The target is the S1 motif domain of exoribonuclease 2 from Actinobacillus succinogenes.

Target sequence: KPEFQAEVQDCMRGGLRVQLLENGASVFVPASTIHPNKEEIQVNSDELAFYINGERRYKIGDIVNIQLTEVKEETRSLIGNLV

Starting minibinder: MNFDKLVSVEDIIKMLEELLKEAKEEGDKDLVEIAEMHLEHYRSKLKRGIKKITVQRLLIMSPPPEVYVALGYSKEAAEKFWKAIKKFVEEVLQ

Computed backbone of the complex, before any changes:
């Protein structure tokens, strides 16, 4: 299953938006694929950082690896998960 | 559909504020939480000087209902949120 390097460019409690390094495509990564308990997720909107149990796990600018899981044709959007 | 068309972050916030008001009046706690999460996101963008985004960027950060259901929100709330986003996009693209 192919993996892609991507840069975190946005975050909210619902998930991350990342951009593939190879072609610039934007991909949404649902928070449920990152951590199973939404009560333990926080986002600091001033830092643009995603926290789990009070520890910063992702921040704008971070490089991550993802796999694409779905293409939503009706909205031209990509969904993926971190690997 | 013209996904490259720009939409005002202020207009997105107004739509979300209306959705939040409706959710509070109906006692739909899940929809309140979803709307507030998105409001915080877009208000932060406005504070950072980002006044417009493309329709594509709005749609990417507005995932379909199954994403919020997987996070534990009711299907009804997730569907109402998604319908609000689609209606807003349709109005912008008219």
């Amino acid at each position: 299953k192919p993996e892609f390097q991507a840069e975190v460019q946005d975050c909210m409690r619902g998930g991350l938006r990342v951009q593939l390094l190879e072609n610039g495509a934007s991909v949404f990564v649902p928070a449920s694929t990152i951590h199973p308990n939404k009560e333990e997720i926080q986002v600091n909107s001033d830092e643009l950082a995603f926290y789990i149990n009070g520890e910063r796990r992702y921040k704008i600018g971070d490089i991550v690896n993802i796999q694409l899981t779905e293409v939503k044709e009706e909205t031209r959007s990509l969904i993926g998960n971190l690997v | 559909m013209n996904f490259d068309k720009l939409v005002s972050v202020e207009d997105i916030i107004k739509m979300l504020e209306e959705l939040l008001k409706e959710a509070k009046e109906e006692g739909d706690k899940d929809l309140v939480e979803i709307a507030e999460m998105h409001l915080e996101h877009y208000r932060s963008k406005l504070k950072r000087g980002i006044k417009k985004i493309t329709v594509q960027r709005l749609l990417i950060m507005s995932p379909p209902p199954e994403v919020y259901v997987a996070l534990g929100y009711s299907k009804e709330a997730a569907e109402k949120f998604w319908k609000a986003i689609k209606k807003f996009v349709e109005e912008v693209l008219q």

Nothing here was measured at the bench: every structure and every effect on binding comes from a prediction model.

## M61H and Y73V

The first mutant carries M61H in binder helix 3 and Y73V in a loop, and is predicted to bind far more weakly than its parent, the starting design. Met61 lies against the target's Asp10, Cys11, Met12, Arg17 and Phe28, while Tyr73 rests on target Lys38. After the swaps, the model cannot place the binder reliably. Histidine may be a poor substitute for flexible, greasy methionine, but either change could be responsible.

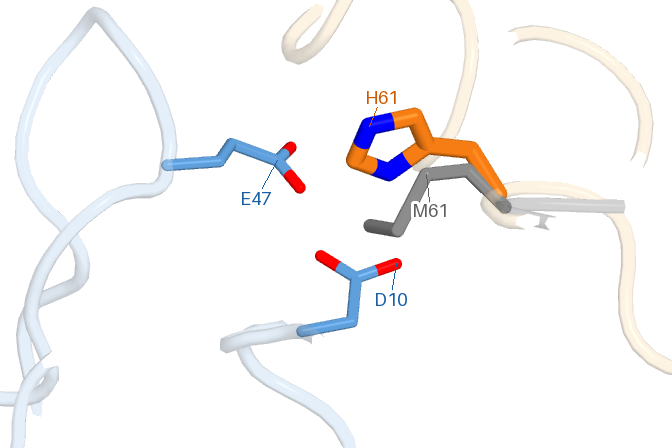
M61H near target Asp10 and Glu47, with the old binder overlaid on the new pose, the old side chain gray, the new one orange and target residues blue. In every panel, a dashed line is a polar contact in that particular model; the text counts only contacts that most of the models share.

## M1S

M1S leaves predicted binding about the same. The binder's N-terminal methionine has no stable partner, and serine only grazes target Arg76, so little seems to be at stake here. Binder Arg57 gains a hydrogen bond to target Ser26, and binder Lys86 a salt bridge to target Glu74, without evident benefit. The parent stays.

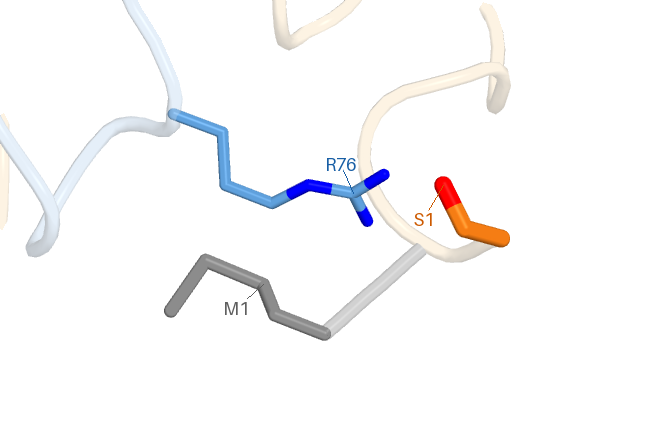
M1S beside target Arg76, with the old binder overlaid on the new pose.

## E33D

In helix 2, E33D is predicted to boost binding. Glu33 forms salt bridges with the target's Arg13 and Lys38, whereas aspartate, one carbon shorter, keeps only Arg13. Binder Glu40 also stops leaning on target Ser45. The contacts alone don't explain the gain, though a shorter side chain may give up less freedom when it pairs. This mutant becomes the parent.

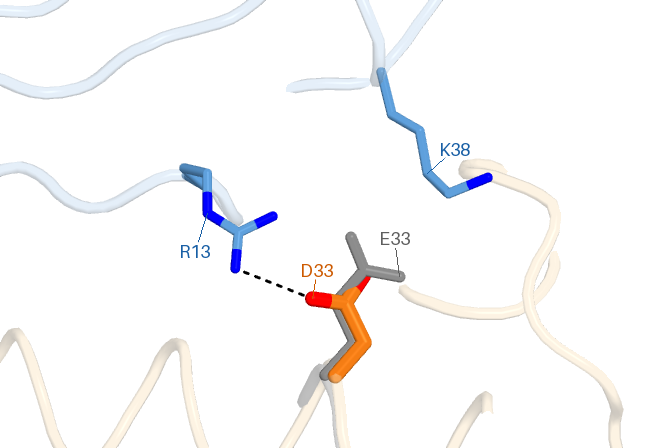
E33D with target Arg13 and Lys38.

## P63Y

The loop swap P63Y is computed to be strongly unfavorable. Pro63 sits against target Phe28, and tyrosine keeps that contact while reaching target Met12 and Gly14. However, binder Met61 loses Phe28, and binder His41 loses a hydrogen bond to target Asp10. The large ring may crowd its neighbors, or the loop may need proline's rigidity. Pro63 is kept.

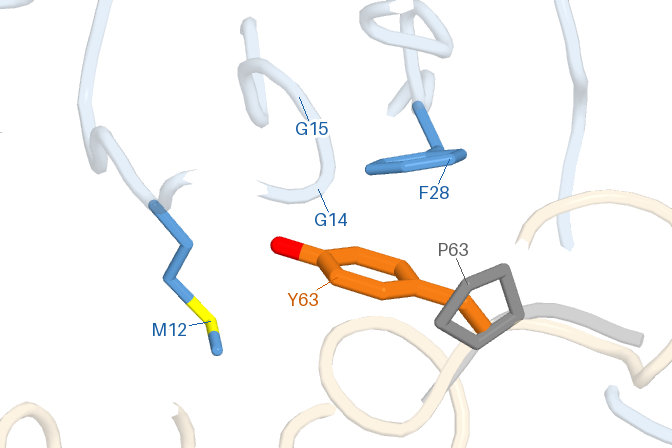
P63Y among target Met12, Gly14, Gly15 and Phe28.

## F3W and M61Q

With F3W and M61Q, the binder is much less likely to bind, by the model. In the parent, Phe3 touches the target loop at Thr75 and Arg76, and Met61 covers the patch around target Met12 and Phe28. The mutant has no dependable bound arrangement and is dropped. Glutamine is close to methionine in size but polar, which may suit that patch badly, although the bulkier tryptophan could also contribute.

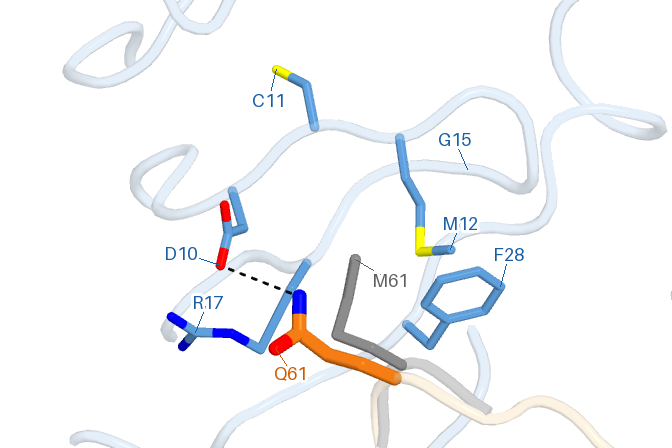
M61Q with target residues including Asp10, Met12, Arg17 and Phe28.

## V67F

V67F, in helix 4, is predicted to diminish binding sharply. Val67 contacts target Pro30, and phenylalanine extends to target Gly14 and Phe28 as well. Meanwhile, binder Phe3 leaves target Thr75 and Arg76, and binder Met37 leaves target Met12. In this parent, accommodating the ring seems to shift the binder off its other footholds. The swap is not adopted.

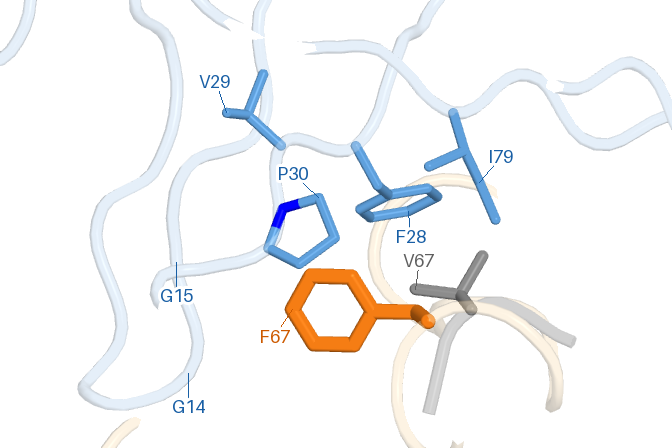
V67F near target Gly14, Phe28, Pro30 and Ile79, with the old binder overlaid on the new pose.

## F3H

Computed binding is essentially unchanged by F3H. Histidine lies against target Thr75 and Arg76 just as phenylalanine does, suggesting that this polar loop accepts either flat ring. A few contacts come and go elsewhere, and the parent keeps Phe3.

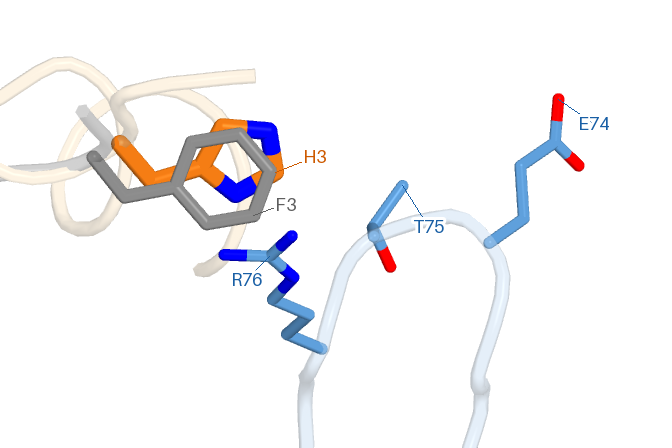
F3H beside target Glu74, Thr75 and Arg76.

## M37Y and Y73Q

Together, M37Y and Y73Q are computed to be highly unfavorable. Met37, on helix 2, nestles against target Met12 and Arg13, and Tyr73 meets target Lys38. The mutant yields no trustworthy complex, so there are no new contacts to interpret. A rigid ring may fit poorly where methionine can bend, or the loss of Tyr73 may matter. Neither swap is kept.

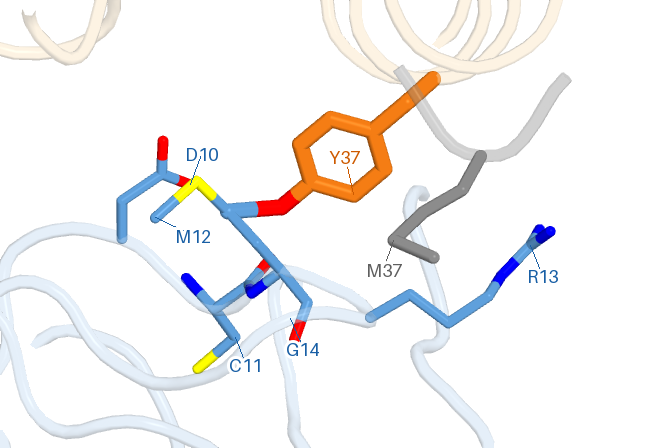
M37Y along the target stretch from Asp10 to Gly14.

## M61E and K86N

The mutant with M61E and K86N is predicted to bind much more weakly. Glu61 forms a salt bridge with target Arg17, but gives up methionine's contacts with Met12 and Phe28 and brings a negative charge close to target Asp10. In helix 5, Asn86 loses the lysine's salt bridge to target Glu74. The new ion pair apparently cannot cover these combined costs, and the parent stands.

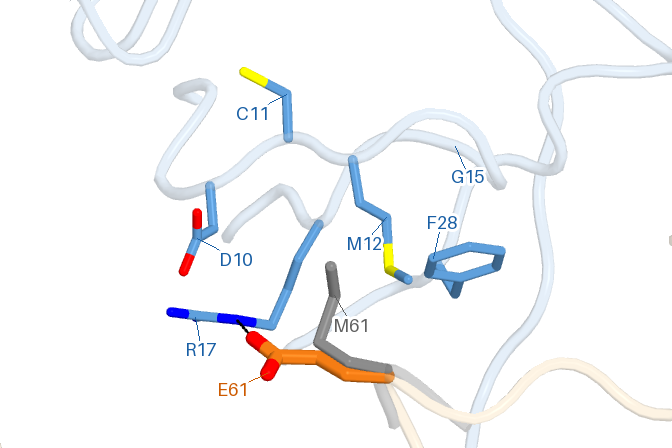
M61E with target residues including Asp10, Met12, Arg17 and Phe28.

## H38I and K86N

Pairing H38I with K86N makes binding less likely, by the model. On helix 2, isoleucine touches target Met12 as histidine does, while Asn86 again lacks the bridge to target Glu74. Target Arg13 also switches partners, from binder Asp33 to binder Glu40. The altered charge pairing may be the cost, but neither swap is tested alone, and both are discarded.

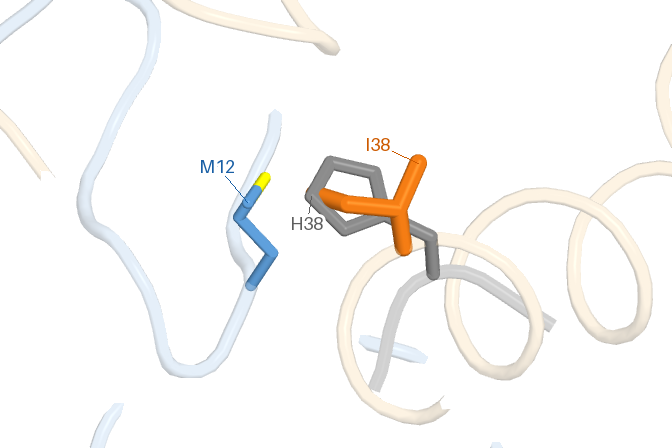
H38I next to target Met12.

## R57D and L59Y

Two helix 3 swaps, R57D and L59Y, are predicted to boost binding slightly. Arg57 hydrogen-bonds to target Ser26 but sits close to the positive charge of target Arg17, whereas Asp57 makes no lasting contact. Tyr59 takes over leucine's place on target Thr75. Relief of charge repulsion, a broader surface against the threonine, or both could explain the small gain. Both swaps enter the parent.

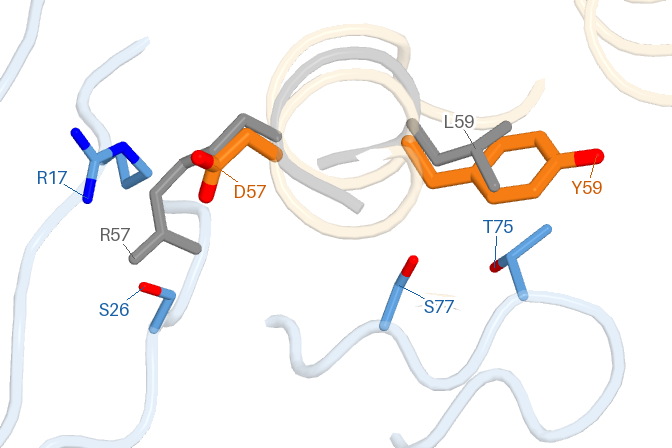
R57D and L59Y with target Arg17, Ser26, Thr75 and Ser77.

## F3Q and Y59T

Predicted binding falls steeply with F3Q and Y59T. Gln3 keeps target Arg76 but loses Thr75, which the smaller Thr59 still touches. Binder Gln56 loses its hydrogen bond to the Arg76 backbone, and a new salt bridge from binder Asp57 to target Arg17 does not compensate. Removing both rings plausibly leaves this target loop poorly supported, so the parent retains them.

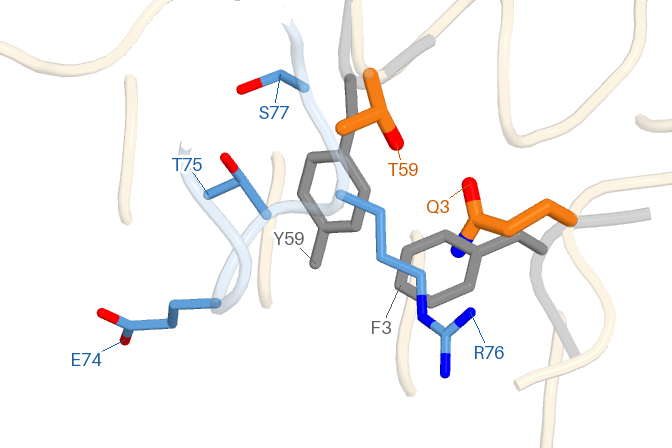
F3Q and Y59T around target Glu74, Thr75, Arg76 and Ser77.

## Y59M and M61R

By the model, a binder carrying Y59M and M61R is far less likely to bind. The parent's Tyr59 rests on target Thr75 and its Met61 on the Met12 and Phe28 patch, but the mutant's placement is too uncertain to read. Arginine would bring a positive charge onto that greasy surface beside target Arg17. This is a plausible problem, though Y59M may share the blame. The parent is unchanged.

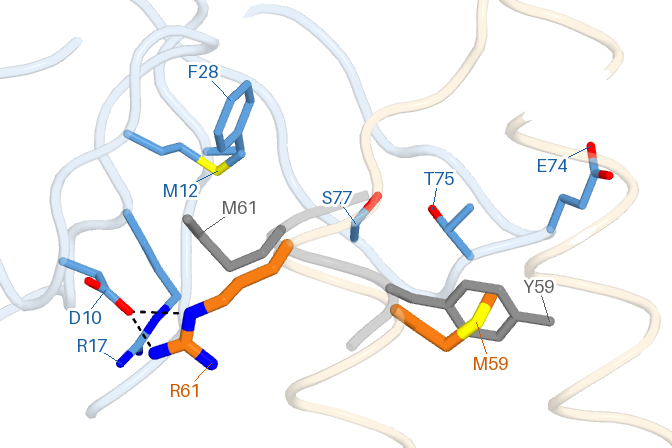
Y59M and M61R with target residues including Met12, Arg17, Phe28 and Thr75.

## S44A and V67F

Combining S44A and V67F gives a mutant predicted to bind more tightly. On helix 2, Ser44 hydrogen-bonds to the backbone of target Ser45. Alanine simply rests against that residue, and binder Arg48 now bonds to its backbone. Phe67 keeps valine's contact with target Pro30 and adds Lys72 and Ile79.

Earlier, the same ring reached toward target Gly14 and Phe28 and was computed to be very unfavorable. Here it seems to find a better seat, against isoleucine and the lysine's hydrocarbon stem. S44A, the inherited R57D and L59Y, or some combination may allow this. Both new swaps are carried forward.

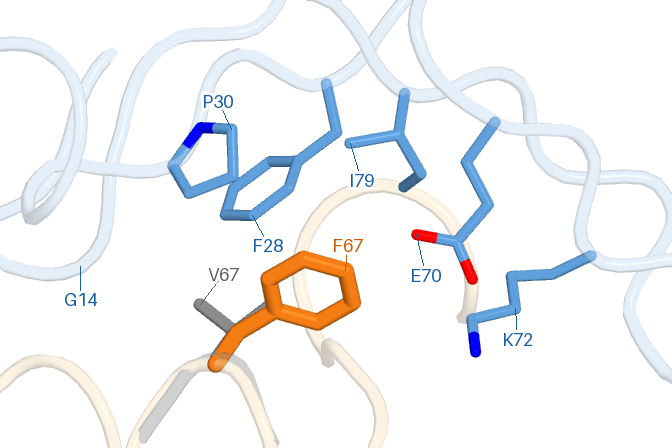
V67F with target residues including Pro30, Lys72 and Ile79.

## What the target asks of a binder

The best design carries E33D, S44A, R57D, L59Y and V67F. It is predicted to bind far more tightly than the starting design, with a confidently modelled interface.

Final sequence: MNFDKLVSVEDIIKMLEELLKEAKEEGDKDLVDIAEMHLEHYRAKLKRGIKKITVQDLYIMSPPPEFYVALGYSKEAAEKFWKAIKKFVEEVLQ

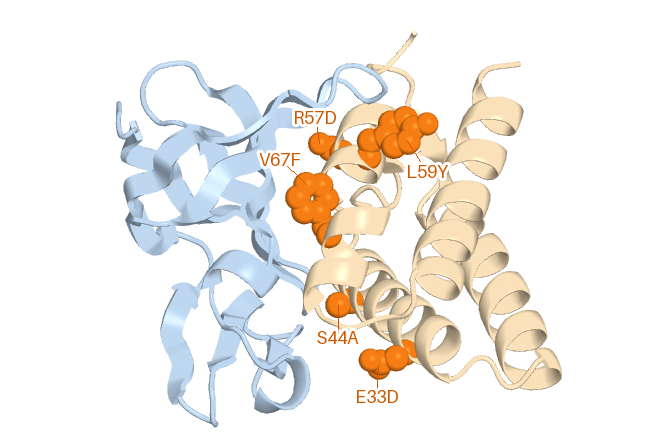
The whole final complex, with the target pale blue, the binder pale orange and side chains that differ from the start as orange spheres.

The predictions favor a nonpolar center, with binder Met37, Met61 and Pro63 over the target's Met12 and Phe28 patch. Every mutant with a polar or charged residue at position 61 fares much worse, although each carries a second swap. Mutants with tyrosine at 37 or 63 also fare badly.

Around that center, the model prefers rings at binder positions 3 and 59 against the target's Thr75 loop, with histidine tolerated at 3, and a short acid at 33 facing target Arg13. The best design also pairs binder Lys45, Lys47 and Lys86 with target Asp10, Asp46 and Glu74, and avoids a positive charge at 57, beside target Arg17.

Added bulk needs the most care. Phenylalanine at 67 is favored only in the design where it lies against target Pro30, Lys72 and Ile79, with alanine at 44. Where a larger side chain gains contacts while the binder's methionines lose theirs on Met12 or Phe28, predicted binding suffers.